A tyrosine sits on a strand near the start of the target, a Chloroflexota type II toxin-antitoxin system RelE/ParE family toxin, in a site that mixes nonpolar and charged side chains. The binder was a nanobody, numbered here sequentially. All structures and binding outcomes were computed, not measured.

Target: MPEVVYYETARGHEPVAVYVERLGRSGDKRDVAAILDLIVELEDRGSALRMPDARIIDRNARIFELRPRSHRIAYAEHGGCYVLLHAWRKQSQHLDRRALATAQRRLADWRDRHGEER

Starting nanobody: QVQLVESGGGLVQAGGSLRLSCAVSGRSISLFPIGWFRQAPGKEREFVAGIGLGGTSTYVADSAKGRFTISRDNAKNSVYLQMDSLKPEDTALYYCAADSKGLVDTLGNIESYDYWGQGTQVTVSS

Backbone model:
Amino acid sequence: MPEVVYYETARGHEPVAVYVERLGRSGDKRDVAAILDLIVELEDRGSALRMPDARIIDRNARIFELRPRSHRIAYAEHGGCYVLLHAWRKQSQHLDRRALATAQRRLADWRDRHGEER
Amino acid sequence: QVQLVESGGGLVQAGGSLRLSCAVSGRSISLFPIGWFRQAPGKEREFVAGIGLGGTSTYVADSAKGRFTISRDNAKNSVYLQMDSLKPEDTALYYCAADSKGLVDTLGNIESYDYWGQGTQVTVSS
């Protein structure tokens, strides 16, 4: 089974881990629990996750999103791991194009720095 | 089903070093905060050091600052406490603990940790 890792910038910043930590500090304990439960399900089930828990959001780059409550977490596979790229709160019923663009940039950055073919 | 097993404790002279290990099974360690606590006889269990989600946030208690370093090894699914410049006051039973719900209120908040190891004894002789 592939491991799940948090995306890390070149300077060591981990935006998704920080997002979850902020929710915990603000007392959003149900949301934190739901997020971590789906991250654990991703570690346990991988590509077997489907709607309503996960869906593809970029077929070309193969970026997916986890869907815990009102939160979304973009992820992609690289080097035998699921990389958690970006987390955001759902704003509308439509795909958040800014959130997707962030995930695309972070995936490209991750792959450039880790250099592995898939 | 998170399980934590501490190792690396022992008897050491003041000024010496020990490295404690916390082997975690059942989940990836990067998904949960992990903390080290200690309890001397007749005292309350106290925070020593913690590492947050993803491993970028670390805290070390004031009593151990500059002497203890917490780290992780994702490949071995383990967290380490490097203890340098040990003092007799560091003598205690050392526990690792996990916050499986990721509540991350503060790394030093003992009530946030819901999984605990059995502990490993550290004894520092003068």

The first design put tyrosine in place of Ser28 in the binder's CDR1 loop and, in CDR2, tryptophan in place of Gly54 and threonine in place of Gly55. Checked in silico, it looked like a downgrade. Ser28 had grazed target Val4 and Glu43, and both glycines target Glu14. The larger side chains may have lacked room, but no reliable pose emerged.

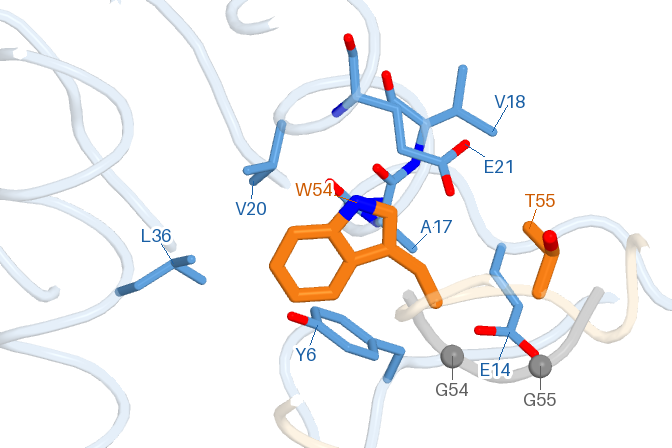
Trp54 and Thr55 overlaid on the earlier pose near target Tyr6 and Glu14, with old side chains gray, new ones orange and target residues blue. Each close-up shows one of several predicted models, with close polar atoms joined by dashes; the text goes by what most predictions agree on, which may be fewer bonds.

Next came aspartate in place of CDR1's Leu31 and valine in place of CDR3's Leu103. According to the model, these likely diminished binding. Leu31 had rested against target Val4 and Ile39, and Leu103 against target Lys29. The new pose was uncertain, though a charge plausibly suited that nonpolar patch poorly.

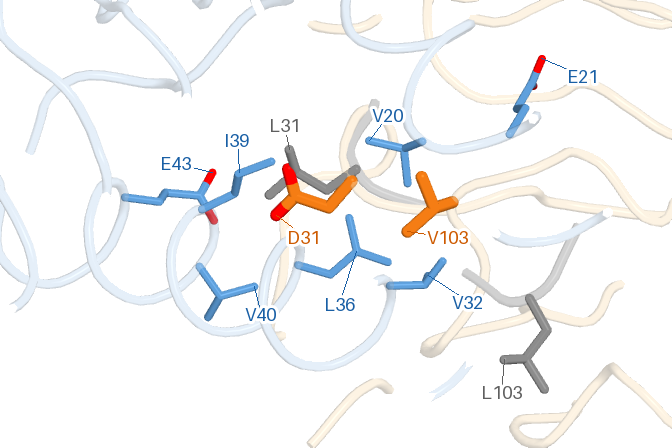
Asp31 and Val103 overlaid on the earlier pose near target Val32 and Ile39.

With alanine in place of CDR2's Leu53 and isoleucine in place of CDR3's Val104, the predicted effect was detrimental. Both original residues had leaned on target Glu21, and Leu53 also on target Val20. Alanine perhaps left a gap, but no dependable structure was available to check.

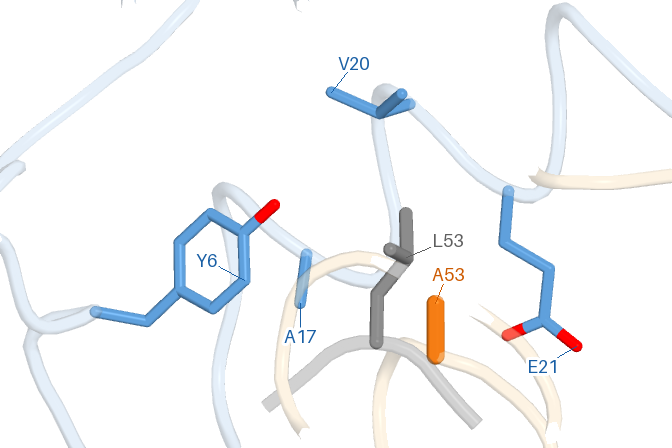
Alanine in place of Leu53, beside target Val20 and Glu21.

The fourth design had glutamate in place of Thr56 and threonine in place of Ser57 in CDR2, plus glutamate in place of Asp105 in CDR3. In the model it performed far better than the incumbent, the best design so far, and replaced it. Thr56 had only brushed target Gly12, whereas Glu56 lay against target His13 and hydrogen-bonded to it and to target Glu14's backbone, despite the nearby like charge. Thr57 turned a glancing contact with target Glu21 into a hydrogen bond, while Glu105 stayed peripheral. Binder Ser30 also engaged target Tyr6. The added bonds probably helped, though no single change could be credited.

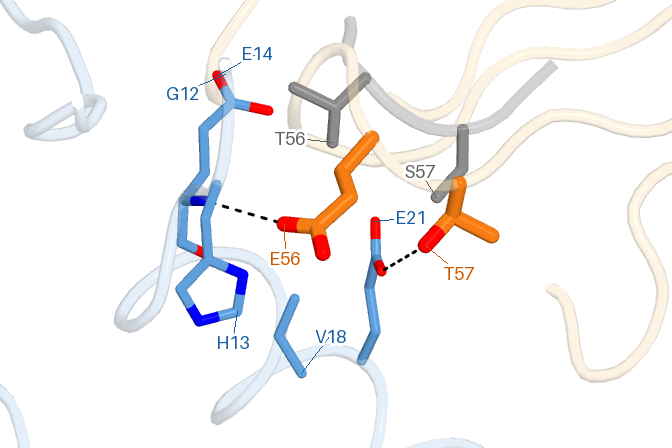
Glu56 and Thr57 with target His13, Glu14 and Glu21.

With methionine in place of CDR1's Arg27, leucine in place of Gly54 and asparagine in place of Glu56, the predicted hold was far weaker. Arg27 had formed salt bridges with target Glu43 and Asp44, which neutral methionine cannot do. Crowding at 54 or disturbing the bonds to target His13 could also have contributed, and the pose was unresolved.

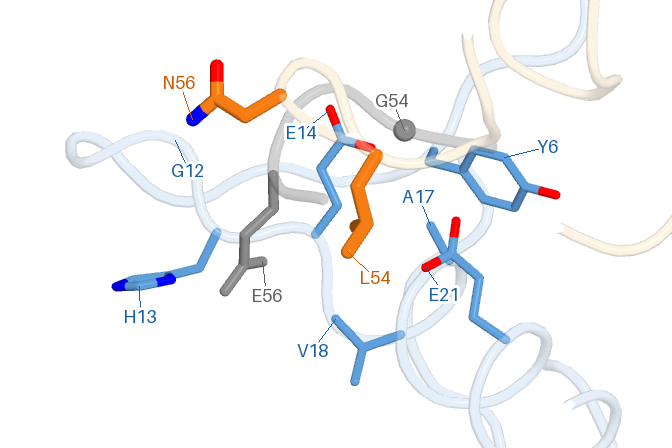
Leu54 and Asn56 near target Tyr6, His13 and Glu14.

The next changes, in CDR3, were arginine in place of both Gly102 and Leu103. The computed hold was far looser. Gly102 had skimmed target Val32 and Leu36, and Leu103 had lain along target Lys29. No clear pose emerged, perhaps because bulky cations suited neither nonpolar neighbors nor a lysine.

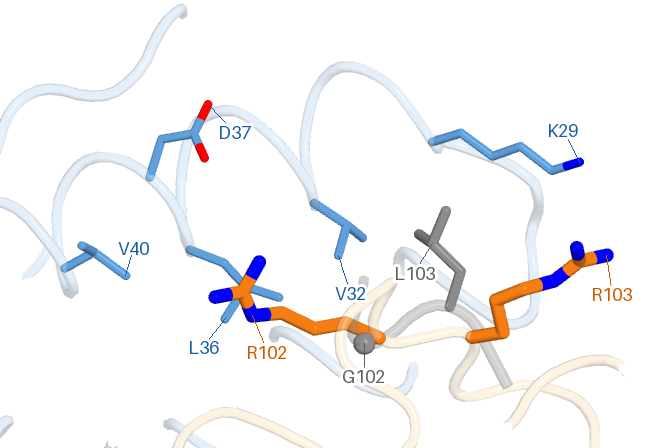
Arg102 and Arg103 overlaid on the earlier pose near target Lys29, Val32 and Leu36.

Methionine in place of CDR1's Ile34, checked computationally, looked like a step down. Neither residue steadily touched the target, suggesting an indirect effect. Binder Arg72 gained a salt bridge to target Glu14, but binder Glu56 lost a backbone hydrogen bond to that residue, and binder Arg27 came away from target Val40.

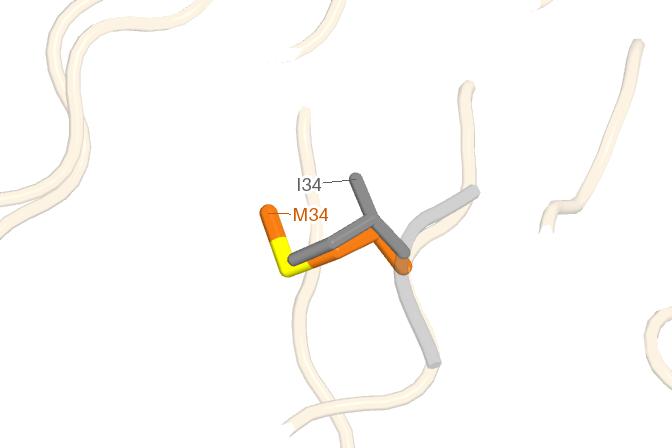
Methionine in place of Ile34, with no target residue close enough to draw.

Phenylalanine in place of Ser28, with serine in place of Glu56, likely diminished binding greatly, the model said. In the incumbent, Ser28 hydrogen-bonded to target Glu43 and the backbone of target Val4. Phenylalanine lacks that hydroxyl, and the shorter Ser56 may have missed target His13, though the variant could not be placed reliably.

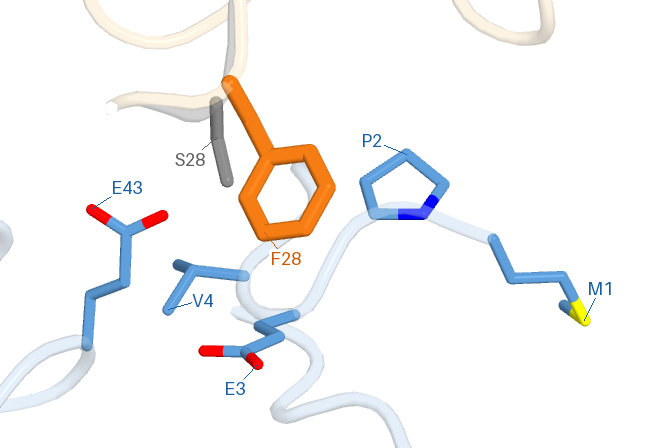
Phenylalanine in place of Ser28, near target Glu3, Val4 and Glu43.

The predicted effect of isoleucine in place of Glu56 was strongly detrimental. Isoleucine's branched hydrocarbon side chain cannot reproduce glutamate's hydrogen bonds to target His13 and Glu14. Although the pose was uncertain, this lone change suggested that those bonds mattered.

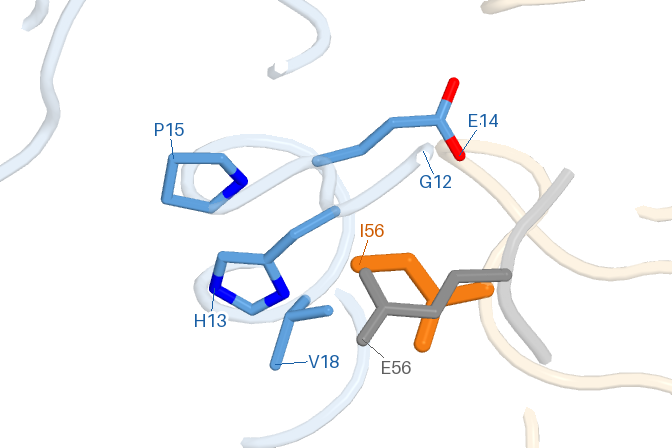
Ile56 overlaid on the earlier pose beside target His13 and Glu14.

A design with aspartate in place of CDR1's Ser30 and tyrosine in place of Leu103 performed far worse than the incumbent in the model. Ser30 had hydrogen-bonded to the target's strand at Val4 and Tyr6. A charge there, or a ring beside target Lys29, might have fitted badly, but no trustworthy pose distinguished the two.

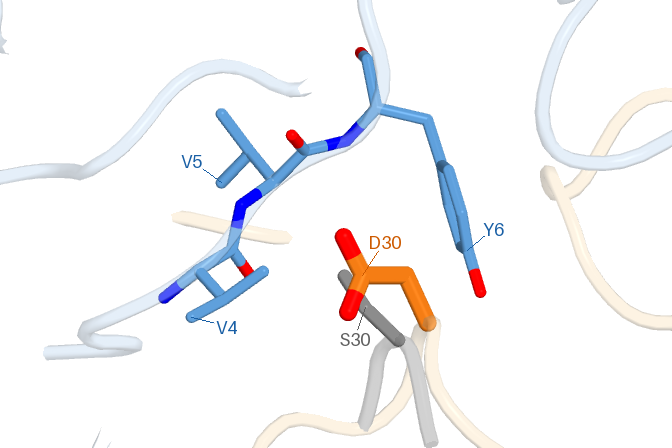
Asp30 overlaid on the earlier pose along target Val4, Val5 and Tyr6.

With glutamine in place of Arg27, the modelled hold was much weaker. Arginine had lain across target Val40 and paired with target Glu43 and Asp44. The shorter, neutral glutamine gave no settled pose, suggesting that this acidic patch called for charge and reach.

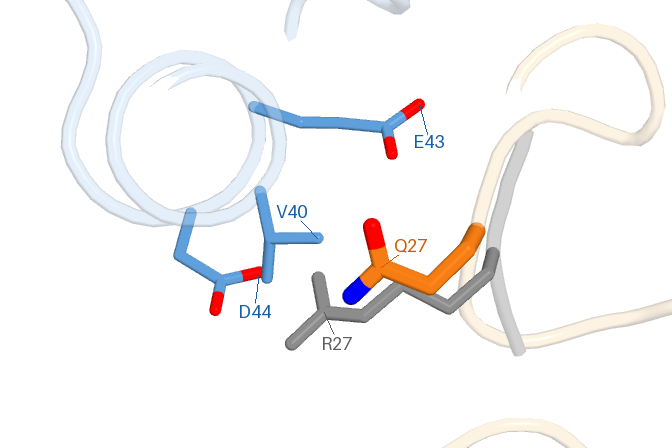
Glutamine in place of Arg27, by target Val40, Glu43 and Asp44.

The twelfth design put asparagine in place of CDR3's Lys101. Its predicted hold was far tighter, and it became the incumbent. Both residues merely grazed target Val32 and Leu36, so local contacts did not explain the gain. Elsewhere, binder Glu56 lost a backbone hydrogen bond, while target Arg25 gained a hydrogen bond from binder Thr57 and packing from binder Val104, perhaps because the loops had resettled.

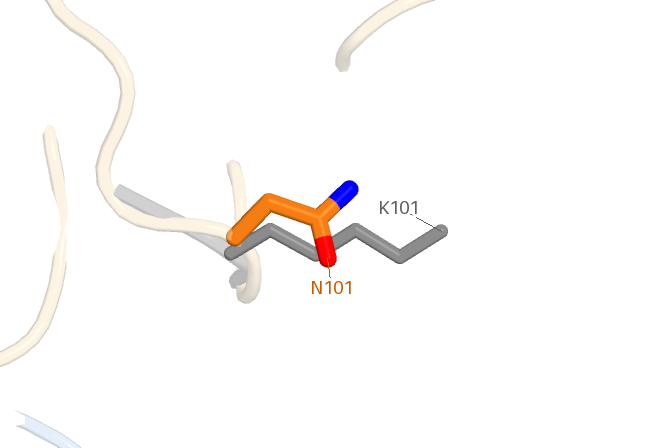
Asparagine in place of Lys101, with no target residue in drawing range.

Valine in place of CDR1's Pro33 and proline in place of CDR3's Ile110 looked like an upgrade in silico, and both were carried forward. Neither position steadily contacted the target before or after. Binder Glu56 regained its backbone bond to target Glu14, and binder Thr57 lost its bond to target Arg25. Since proline restricts the backbone, altered loop shape was a possible cause.

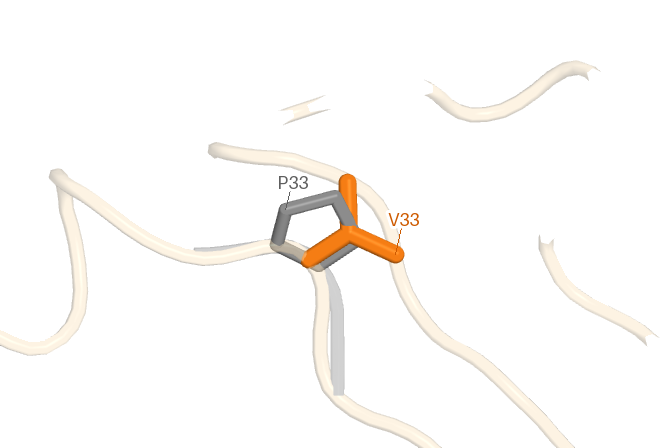
Valine in place of Pro33, with no target residue near enough to show.

In CDR2, asparagine in place of Leu53, arginine in place of Thr57 and aspartate in place of Tyr59 likely cut binding sharply, by the model's account. Leu53 had nestled among target Tyr6, Val20 and Glu21, while Thr57 and Tyr59 had hydrogen-bonded to target Glu21 and Arg25, respectively. Both packing and polar pairing may have suffered, and no convincing pose remained.

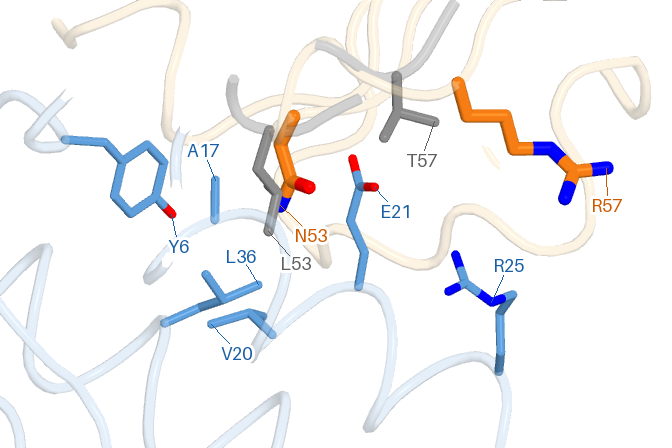
Asn53 and Arg57 near target Tyr6, Val20, Glu21 and Arg25.

With serine in place of Glu56 and tryptophan in place of Glu105, the computed effect was detrimental. Ser56 hydrogen-bonded to target Glu14 but no longer engaged target His13. Glu105 had rested on target Arg25, and Trp105 covered target Gly24 and Lys29 as well. However, binder Leu103 and Val104 lost their packing on target Lys29 and Arg25, so the ring may simply have displaced its neighbors.

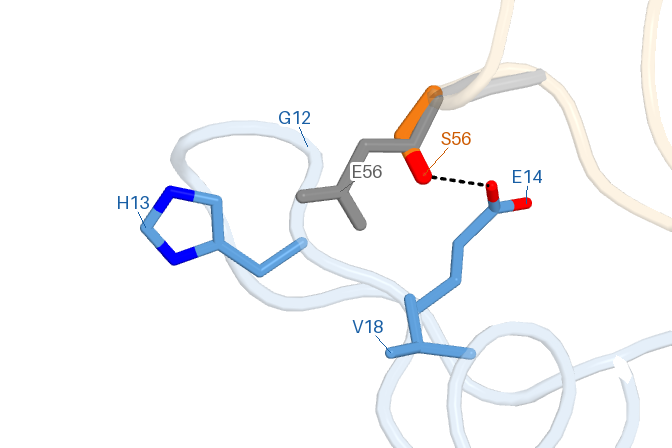
Serine in place of Glu56, beside target His13 and Glu14.

The best design was therefore the thirteenth, predicted to bind far better than the start. It carried Val33, Glu56, Thr57, Asn101, Glu105 and Pro110.

Final nanobody: QVQLVESGGGLVQAGGSLRLSCAVSGRSISLFVIGWFRQAPGKEREFVAGIGLGGETTYVADSAKGRFTISRDNAKNSVYLQMDSLKPEDTALYYCAADSNGLVETLGNPESYDYWGQGTQVTVSS

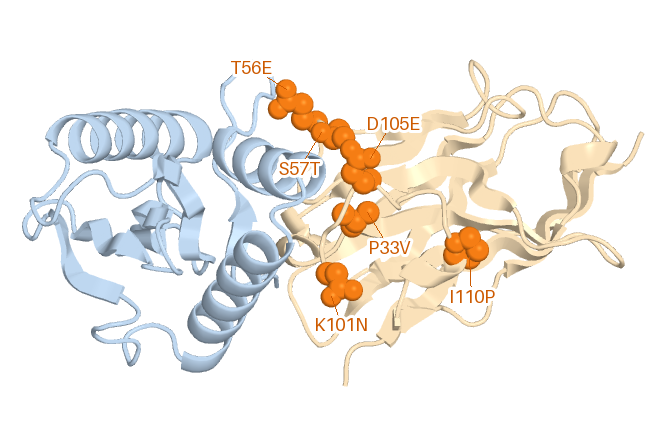
The final complex, with the target pale blue, the binder pale orange and side chains that differ from the start as orange spheres.

In CDR1, the predictions favored arginine at 27 facing target Glu43 and Asp44, small hydroxyl side chains at 28 and 30 along the target's strand, and leucine at 31 against target Leu36, Ile39 and Val40. In CDR2, they favored leucine at 53 by target Tyr6 and Val20, glutamate at 56 reaching target His13, and hydroxyls at 57 and 59 for target Glu21 and Arg25. In CDR3, they favored asparagine over lysine at 101, with moderate aliphatic side chains at 103 and 104. Among these positions, only 27, 56 and 101 were changed alone, so the other preferences were less certain. Designs fared worse in the model when they neutralized 27, replaced the glutamate at 56, put methionine at 34, added bulk at 28, 54 or 102, or made the packing leucines smaller or more polar.